The target is the regulatory protein TetR from Frankiaceae.

Target sequence: MGRPPGFDRREVLAAVEREFRKNGFDGTSLDDISAATGLGRGSLYAAFGDKHALFLAALGDYCDQDEASGAAALAGPDETAMRRLRAYFVDSVDRQLNDPEQLACMASRFTVELAGRDQDATARLRQGFEAQRAALAGCLRAAQRNGDLDPAADPVTLATLLVVDFRGIGSLIGIGVDRAELVALVDAALAGLPVPPLSAAASSPPGHVLDRPS

Starting minibinder sequence: MSESLERLRRFLDRVRRASRRSGRRGSRLFLHALAIYFNLVEFYEEFGLSEEEFERLVDAFIEFVERIMRR

Backbone model:
């Protein structure tokens, strides 16, 4: 049996991803996927397995791309860390707004629908969350080294809070909250991060430092 | 219900009461805090966060909202 040119796996999985984002897991049939990809049900089964296996393949492809994109966007010099952090979240808002159907990303959609109820999906979603958290924590540590954030704050906990916050912000797109308001919420979330404490010298008149205990 | 979840709910009640005194800015803060709250609970229940991890997250959330309120 020869190996003729076939389908592009990533193009197929991108189409599958959009179908699942649009209709959910239970609301998407193999016939819907066949129509969206141009592949017959037999070809889909042969390449990916059943609907659940196909869903997990699409989820895995999404998570791999999201992880790579996030790592690239958040990595960089300490002095630009806060700018990269803001750009990362504004770009996320803009990607969803520019989507023709403004669909929530696969992670947000399926955390709500399947986490805790589908062990394979939950495991993959958790891996994606952990990767996103690690990239964010790295960027937050860079901001701490640059003096933009309180060095005593726990960057992993703050990264988790930002993930949770921005999933909440993204959910507002579906009810018509406009871009200006969404960006204002991004800026509010970042303004809520702990800044370095002001020293007693910075907040007091000169002549203050004679109270050192040592 | 966990002690951290009770603390979180009591904090949201404080934010709600404070928001009534602050007009549109207060209403925006409360809606933002509420959106975070629902996602925090979902992460705790669905991703199986440890009680210690959830407690730290609740502490961070409270400090986060209080910093915004002071602006």
């Amino acid at each position: 049996m020869g190996r003729p040119p076939g389908f592009d796996r990533r193009e197929v999985l991108a189409a599958v991803e959009r179908e699942f984002r649009k209709n959910g897991f239970d609301g998407t049939s193999l016939d819907d996927i066949s129509a969206a990809t141009g592949l017959g049900r037999g070809s889909l089964y042969a390449a990916f397995g059943d609907k659940h296996a196909l869903f997990l393949a699409a989820l895995g492809d999404y998570c791999d791309q999201d992880e790579a994109s996030g790592a690239a966007a958040l990595a960089g010099p300490d002095e630009t860390a806060m700018r990269r952090l803001r750009a990362y979240f504004v770009d996320s808002v803009d990607r969803q707004l520019n989507d023709p159907e403004q669909l929530a990303c696969m992670a947000s959609r399926f955390t709500v629908e399947l986490a805790g109820r589908d062990q394979d999906a939950t495991a993959r979603l958790r891996q994606g969350f952990e990767a996103q958290r690690a990239a964010l924590a790295g960027c937050l540590r860079a901001a701490q080294r640059n003096g933009d954030l309180d060095p005593a704050a726990d960057p992993v906990t703050l990264a988790t809070l930002l993930v949770v916050d921005f999933r909440g912000i993204g959910s507002l797109i579906g009810i018509g909250v406009d871009r200006a308001e969404l960006v204002a919420l991004v800026d509010a979330a970042l303004a809520g991060l702990p800044v370095p404490p002001l020293s007693a010298a910075a907040s007091s008149p000169p002549g203050h430092v004679l109270d050192r205990p040592s | 219900m966990s002690e951290s979840l009770e603390r979180l709910r009591r904090f949201l009640d404080r934010v709600r009461r404070a928001s009534r005194r602050s007009g549109r800015r207060g209403s925006r803060l409360f809606l933002h805090a509420l959106a975070i709250y629902f996602n925090l609970v979902e992460f705790y229940e669905e991703f199986g966060l440890s009680e210690e991890e959830f407690e730290r997250l609740v502490d961070a959330f409270i400090e986060f909202v209080e910093r915004i309120m002071r602006r």

All structures and outcomes described here are computational predictions, and none has been measured experimentally.

## Variant 1: p.Phe47Lys

With p.Phe47Lys in its second helix, the binder is predicted to bind far worse than the starting design. Phe47 rests against target Thr111, Leu125, Arg126 and Phe129 and makes a backbone hydrogen bond to Arg126, whereas the lysine variant cannot be placed reliably on the target. A charged side chain is probably a poor replacement for an aromatic ring in this largely nonpolar patch. The starting design remains the current lead.

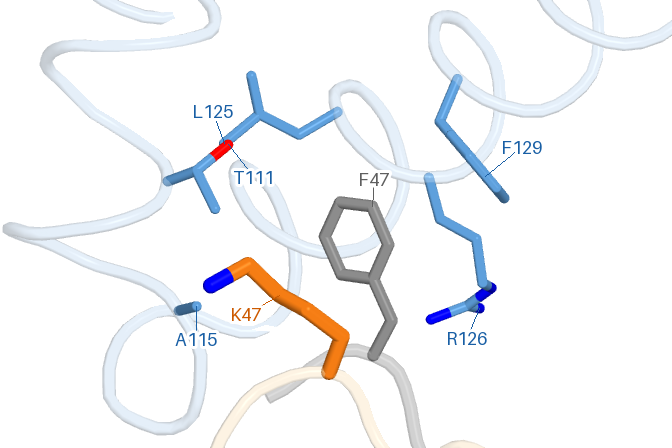
The site of p.Phe47Lys, with the old side chain in gray, the new one in orange, and target Thr111, Leu125, Arg126 and Phe129 in blue. Dashes in these pictures mark polar contacts in a single prediction; the discussion ignores those that don't recur across predictions.

## Variant 2: p.Leu49Met

The substitution p.Leu49Met, in the loop between binder helices 2 and 3, is computed to be favorable and is carried forward. Neither leucine nor methionine holds a persistent contact with the target, and binder Glu46 loses its contact with target Ala115. The contacts therefore do not explain the improvement.

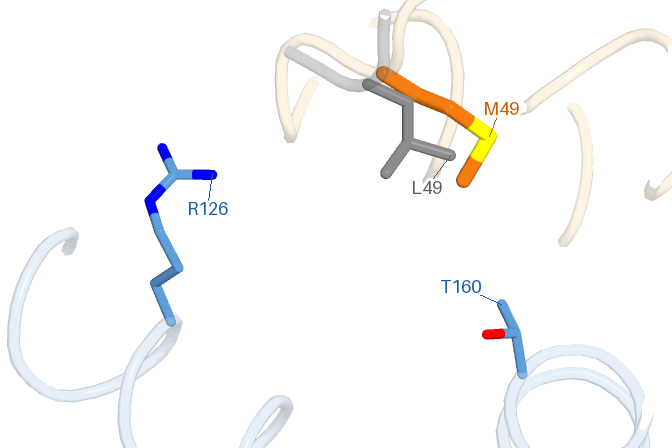
Loop substitution p.Leu49Met, shown with target Arg126 and Thr160.

## Variant 3: p.Phe64Gln

Introducing p.Phe64Gln into helix 3 gives a variant that is predicted to bind better, and it becomes the current lead. Phe64 lies against target Leu161, Ala189 and Gly192. Glutamine stays against Leu161 and Gly192 while forming hydrogen bonds to target Asp165 and the backbone of Ala189. Elsewhere, binder Ile36 and Glu46 gain contact with target Val164 and Ala115, respectively, and binder His32 parts from Ala189. A slimmer, flexible side chain may fit beside Asp165 more easily than a rigid ring does.

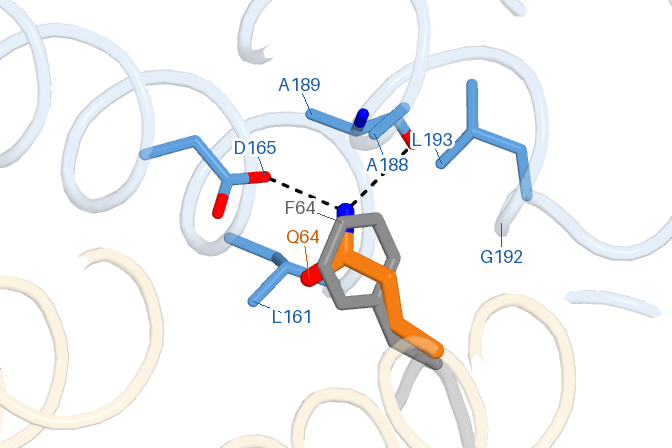
The p.Phe64Gln substitution among target Leu161, Asp165, Ala189 and Gly192.

## Variant 4: p.Phe43Leu

Predicted binding is essentially unchanged by p.Phe43Leu in helix 2, so the substitution is not kept. The phenylalanine reaches target Phe129, Val163, Val164 and Arg167, but leucine reaches only Phe129. Hydrophobic contact with Phe129 may thus supply most of what this position contributes.

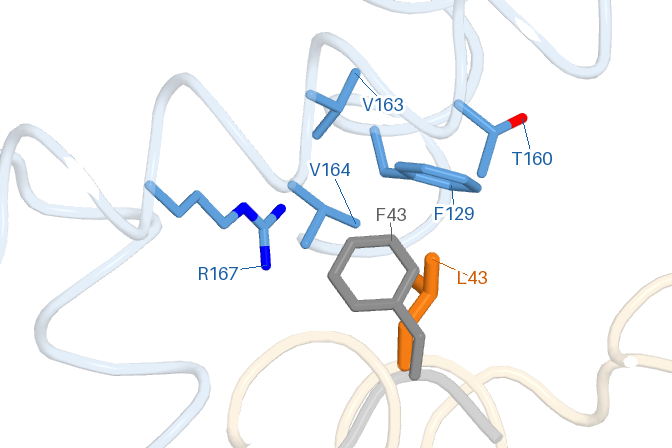
Binder p.Phe43Leu alongside target Phe129, Val163, Val164 and Arg167.

## Variant 5: p.Asn39Gln and p.Ser50Pro

Together, p.Asn39Gln in helix 2 and p.Ser50Pro in the following loop are computed to be favorable, and both enter the current lead. Asn39 only grazes target Val164, Arg167 and Gly168, while glutamine, longer by a methylene group, settles against them. Position 50 has no lasting target contact before or after, although proline could stiffen the loop. Improved reach is a plausible explanation, but the effects of the two substitutions cannot be separated.

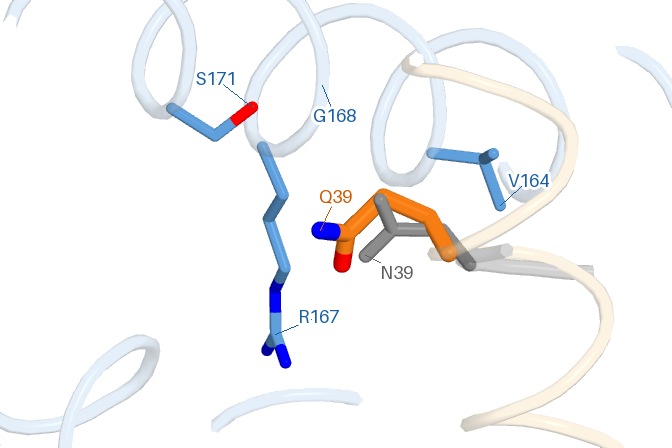
A view of p.Asn39Gln with target Val164, Arg167, Gly168 and Ser171.

## Variant 6: p.Phe43Leu

In a binder that now carries Gln39 and Pro50, p.Phe43Leu is again computed to be neutral. Leucine preserves the contact with target Phe129 and gives up those with Val164 and Arg167, suggesting that the ring's wider reach is dispensable in this background too. The current lead retains Phe43.

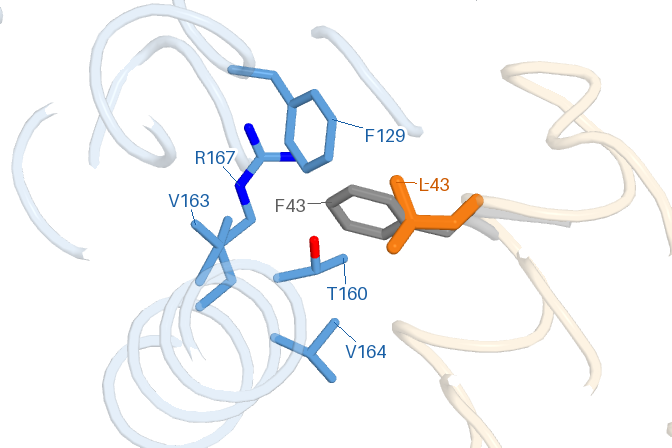
The p.Phe43Leu site, with target Phe129, Thr160, Val164 and Arg167.

## Variant 7: p.Arg24Tyr and p.Ala35Tyr

The variant combining p.Arg24Tyr and p.Ala35Tyr, both in helix 2, is predicted to bind worse and is set aside. Arg24 has only marginal contact with target Glu181, whereas Tyr24 lies against it and forms a hydrogen bond. Tyr35 keeps alanine's contacts with target Gly168 and Leu172 and adds Ser171, but binder Leu31 loses its hold on Leu172. A bulky ring facing Gly168 may crowd helices that otherwise approach closely, though removing the positive charge near Glu181 could also be responsible.

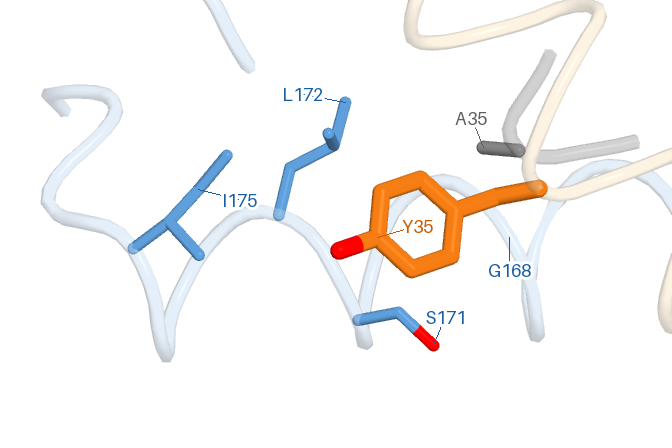
Binder p.Ala35Tyr with target Gly168, Ser171, Leu172 and Ile175.

## Variant 8: p.Ala35Val

On its own, p.Ala35Val makes no appreciable difference to predicted binding. Valine touches target Gly168 and Leu172 just as alanine does. This part of helix 2 appears to have room for a modestly larger side chain without profiting from it, and Ala35 stays.

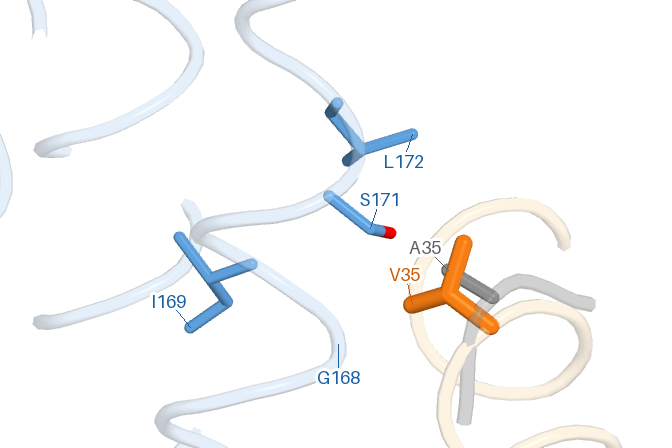
Target Gly168, Ile169, Ser171 and Leu172 around p.Ala35Val.

## Variant 9: p.Arg28Lys

A binder carrying p.Arg28Lys in helix 2 is predicted to bind about as well as the current lead, which is retained. Arginine contacts target Glu181, Ala184 and Leu185 and forms a salt bridge with Glu181. Lysine keeps only the interaction with Glu181, salt bridge included, which suggests that charge pairing matters more here than the additional packing.

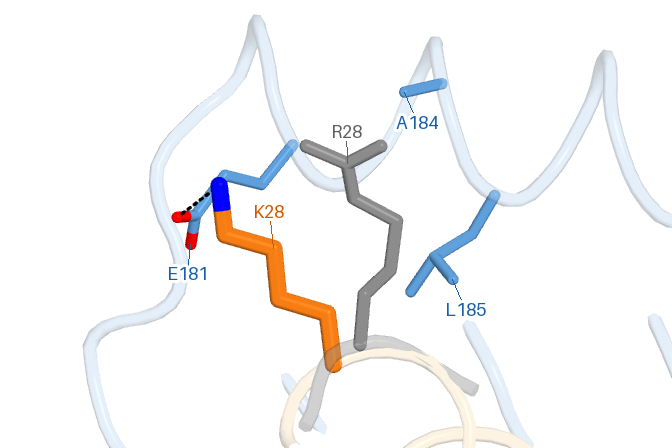
The p.Arg28Lys substitution beside target Glu181, Ala184 and Leu185.

## Variant 10: p.Phe43Ile, p.Glu53Ala and p.Arg67Tyr

Combining p.Phe43Ile in helix 2 with p.Glu53Ala and p.Arg67Tyr in helix 3 is computed to be unfavorable, and none is adopted. Ile43 retains target Phe129 but loses Val164 and Arg167, and Ala53 cannot form glutamate's salt bridge to target Arg133. Arg67 lies along target Gly192, Leu193 and Pro194, with a hydrogen bond to the Gly192 backbone; tyrosine instead contacts Ala191 and Gly192 and bonds to the Ala191 backbone.

The changes extend further. Binder Glu46 gains contacts with target Gly116 and Arg126, as does binder Phe47 with target Thr122. Meanwhile, binder Leu31 and Ala35 leave target Leu172, and binder Gln64 loses its hydrogen bond to target Ala189. The missing salt bridge or an altered seating of the binder could account for the result, but no single substitution can be blamed.

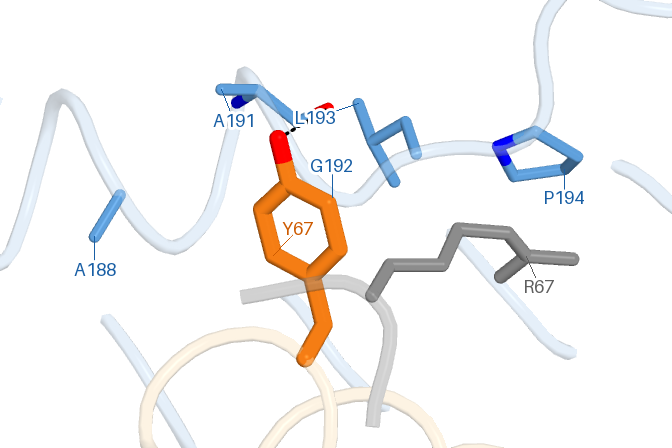
A view of p.Arg67Tyr with target Ala191, Gly192, Leu193 and Pro194.

## Variant 11: p.Glu46Arg, p.Phe61Leu and p.Glu63Asp

With p.Glu46Arg in helix 2 and p.Phe61Leu and p.Glu63Asp in helix 3, the binder is predicted to bind worse, so the current lead stands. Arg46 maintains glutamate's contact with target Ala115 and adds hydrogen bonds to the backbones of Val112 and Ala115. Leu61 meets target Leu161 as phenylalanine does, while Asp63 loses a faint contact with target Gly192.

Elsewhere, binder Ala35, Gln39 and Phe47 separate from target Leu172, Val164 and Phe129, respectively. This loss of nonpolar packing may outweigh the new hydrogen bonds, although which substitution causes it is unresolved.

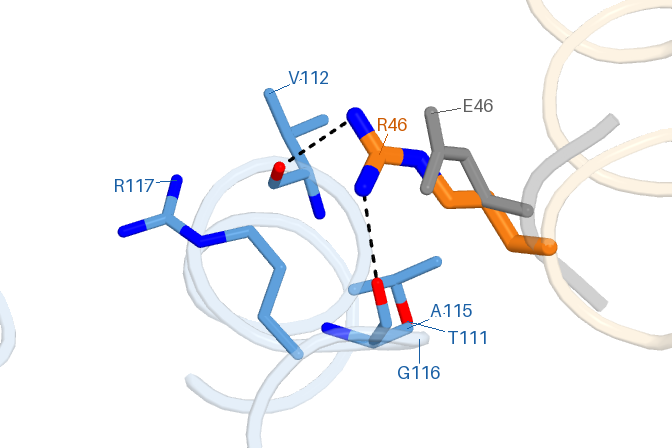
Binder p.Glu46Arg near target Val112, Ala115 and Gly116.

## Variant 12: p.Leu31Ile

The helix 2 substitution p.Leu31Ile is computed to be neutral and is not carried forward. Either isomer rests on target Leu172, so this hydrophobic contact seems tolerant of altered branching. Binder Arg28 loses its close packing with target Glu181 at no evident cost.

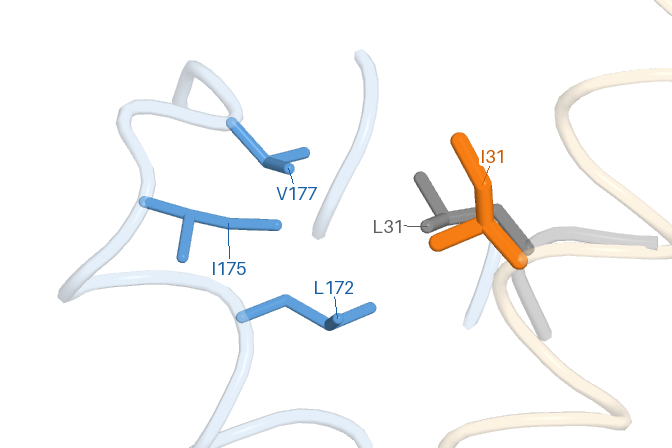
The p.Leu31Ile site with target Leu172, Ile175 and Val177.

## Variant 13: p.Met49Gln and p.Leu57Ala

Pairing p.Met49Gln in the loop with p.Leu57Ala in helix 3 is computed to be strongly unfavorable, and both are discarded. Position 49 merely trades a glancing contact with target Thr160 for one with Phe129. Leu57, however, sits firmly against target Thr160 and Leu161, whereas alanine scarcely reaches Thr157 and Thr160. Binder Phe47 also loses target Phe129, and a new hydrogen bond from binder Arg56 to target Thr157 does not compensate. A gap left by shortening Leu57 is a likely cause, though the loop substitution may contribute.

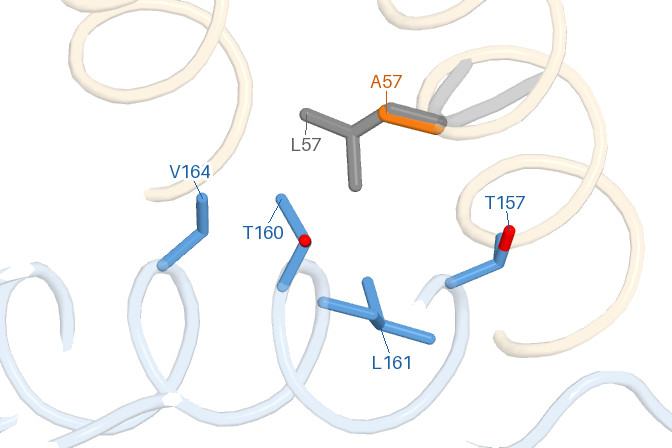
Target Thr157, Thr160, Leu161 and Val164 around p.Leu57Ala.

## Variant 14: p.His32Ser, p.Ile36Thr and p.Leu40Ile

The variant bearing p.His32Ser, p.Ile36Thr and p.Leu40Ile, on successive turns of helix 2, is predicted to bind better and becomes the current lead. Ser32 keeps histidine's contact with target Leu185 but not that with Ala189. Thr36 lies against target Val164 and Asp165, as isoleucine does, and adds a hydrogen bond to Asp165. Position 40 touches Val164 before and after.

Threonine seems well matched to this mixed surface, offering a methyl group for valine and a hydroxyl for aspartate. Because the substitutions arrive together, however, the gain belongs to the set.

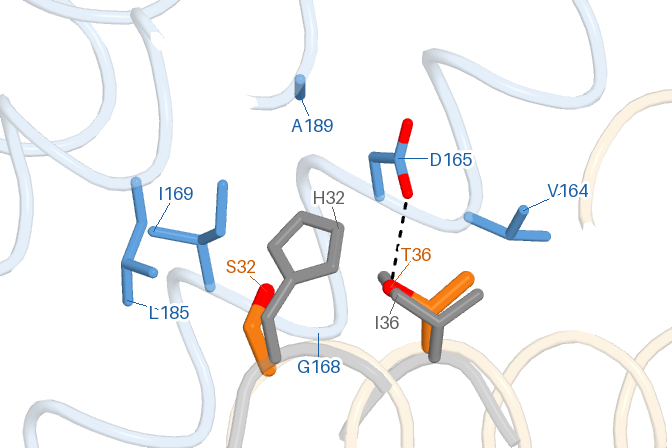
Substitutions p.Ile36Thr and p.His32Ser with target Val164, Asp165, Leu185 and Ala189.

## Variant 15: p.Gln64Met

In helix 3, p.Gln64Met leaves predicted binding about level, and Gln64 is retained. Methionine gives up the hydrogen bonds to target Asp165 and Ala189 but packs against those residues, as well as Leu161 and Gly192. Binder Glu42 also gains contact with target Val112. Packing can apparently stand in for hydrogen bonding here, so glutamine's advantage over phenylalanine may owe much to shape and flexibility.

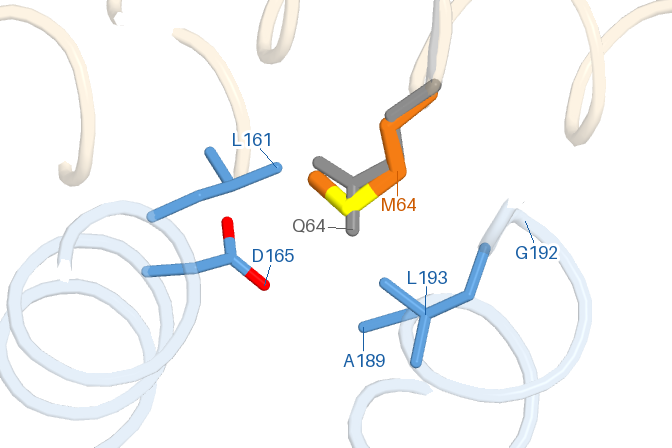
Binder p.Gln64Met among target Leu161, Asp165, Ala189 and Gly192.

## Variant 16: p.Ile40Tyr

Placing an aromatic ring in helix 2 through p.Ile40Tyr is computed to be unfavorable, and Ile40 stays. Tyrosine still contacts target Val164, but binder Thr36 loses both its packing and its hydrogen bond with target Asp165. The salt bridge from binder Arg24 to target Glu181 also disappears. The larger side chain may push the helix away from these partners.

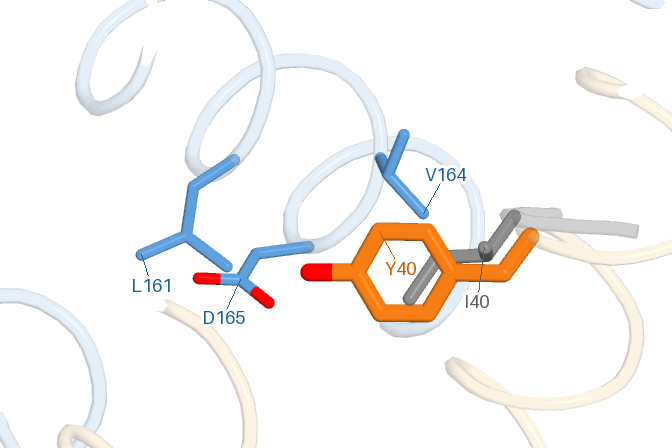
The p.Ile40Tyr substitution with target Leu161, Val164 and Asp165.

## Variant 17: p.Phe43Tyr

With p.Phe43Tyr in helix 2, the binder is predicted to bind neither better nor worse, leaving the current lead in place. Tyrosine preserves the contacts with target Phe129, Val164 and Arg167 and adds a hydrogen bond to Arg167. That bond may only repay the cost of removing water from the hydroxyl. As with leucine, the result fits a position whose main role is to cover Phe129.

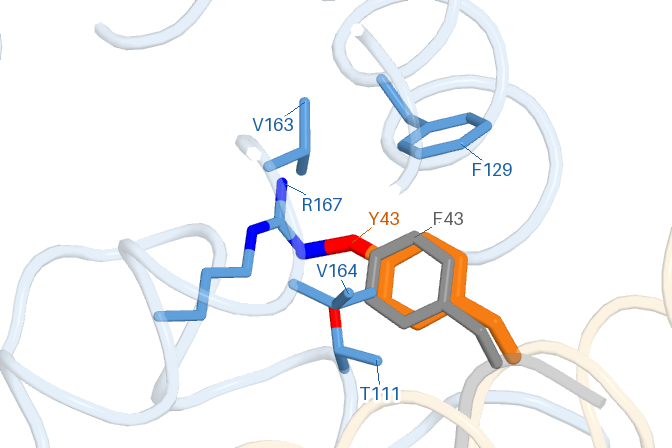
A view of p.Phe43Tyr with target Phe129, Val164 and Arg167.

## Variant 18: p.Arg67Lys

Near the end of helix 3, p.Arg67Lys is computed to have little effect and is not adopted. Lysine remains against target Gly192, loses arginine's packing with Leu193 and Pro194, and hydrogen bonds to the backbone of Leu193 instead of Gly192. Either long, positive side chain seems able to serve the backbone carbonyls where this target helix ends.

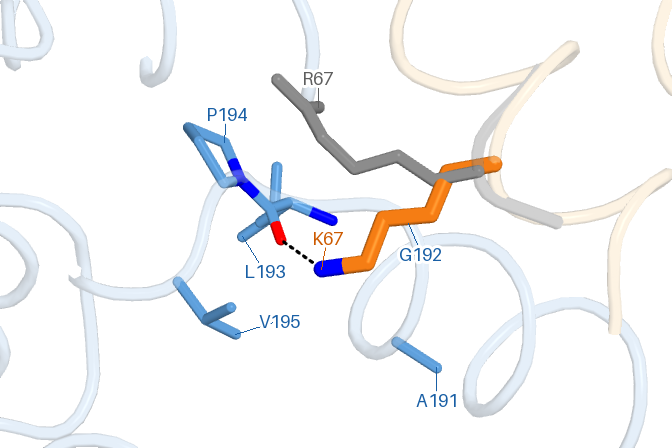
Binder p.Arg67Lys beside target Gly192, Leu193 and Pro194.

## The resulting design and the target's preferences

The best design overall is variant 14, which is predicted to bind far better than the starting design and has a confidently modelled interface. It carries p.His32Ser, p.Ile36Thr, p.Asn39Gln, p.Leu40Ile, p.Leu49Met, p.Ser50Pro and p.Phe64Gln.

Final sequence: MSESLERLRRFLDRVRRASRRSGRRGSRLFLSALATYFQIVEFYEEFGMPEEEFERLVDAFIEQVERIMRR

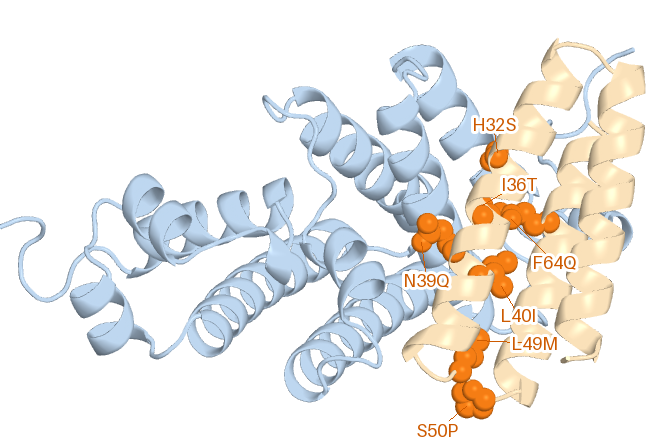
The whole final complex, with the target in pale blue, the binder in pale orange and side chains that differ from the start as orange spheres.

The predictions favor a hydrophobic core supplied by binder helices 2 and 3. Phe47 covers the patch around target Leu125 and Phe129, supported by phenylalanine, leucine or tyrosine at position 43, while binder Leu57 and Phe61 cover target Leu161. Around target Val164 and Asp165, they favor flexible glutamine or methionine at binder position 64, Thr36 together with Ser32 and Ile40, and Gln39 as introduced with the loop residue Pro50. Met49 is also favored, for reasons the contacts do not reveal.

Toward the edges, the modelled interface suits leucine or isoleucine at binder position 31 and a small residue at 35, both facing target Leu172. It pairs positive side chains at 24 and 28 with target Glu181, binder Glu53 with target Arg133, and arginine or lysine at 67 with the target backbone near Gly192.

The predictions argue most directly against lysine at position 47 and tyrosine at 40. Combined substitutions also advise caution over shortening Leu57, removing the charge of Glu53 or placing tyrosines at 24 and 35. Added hydrogen bonds are not expected to help when they come at the expense of existing nonpolar packing.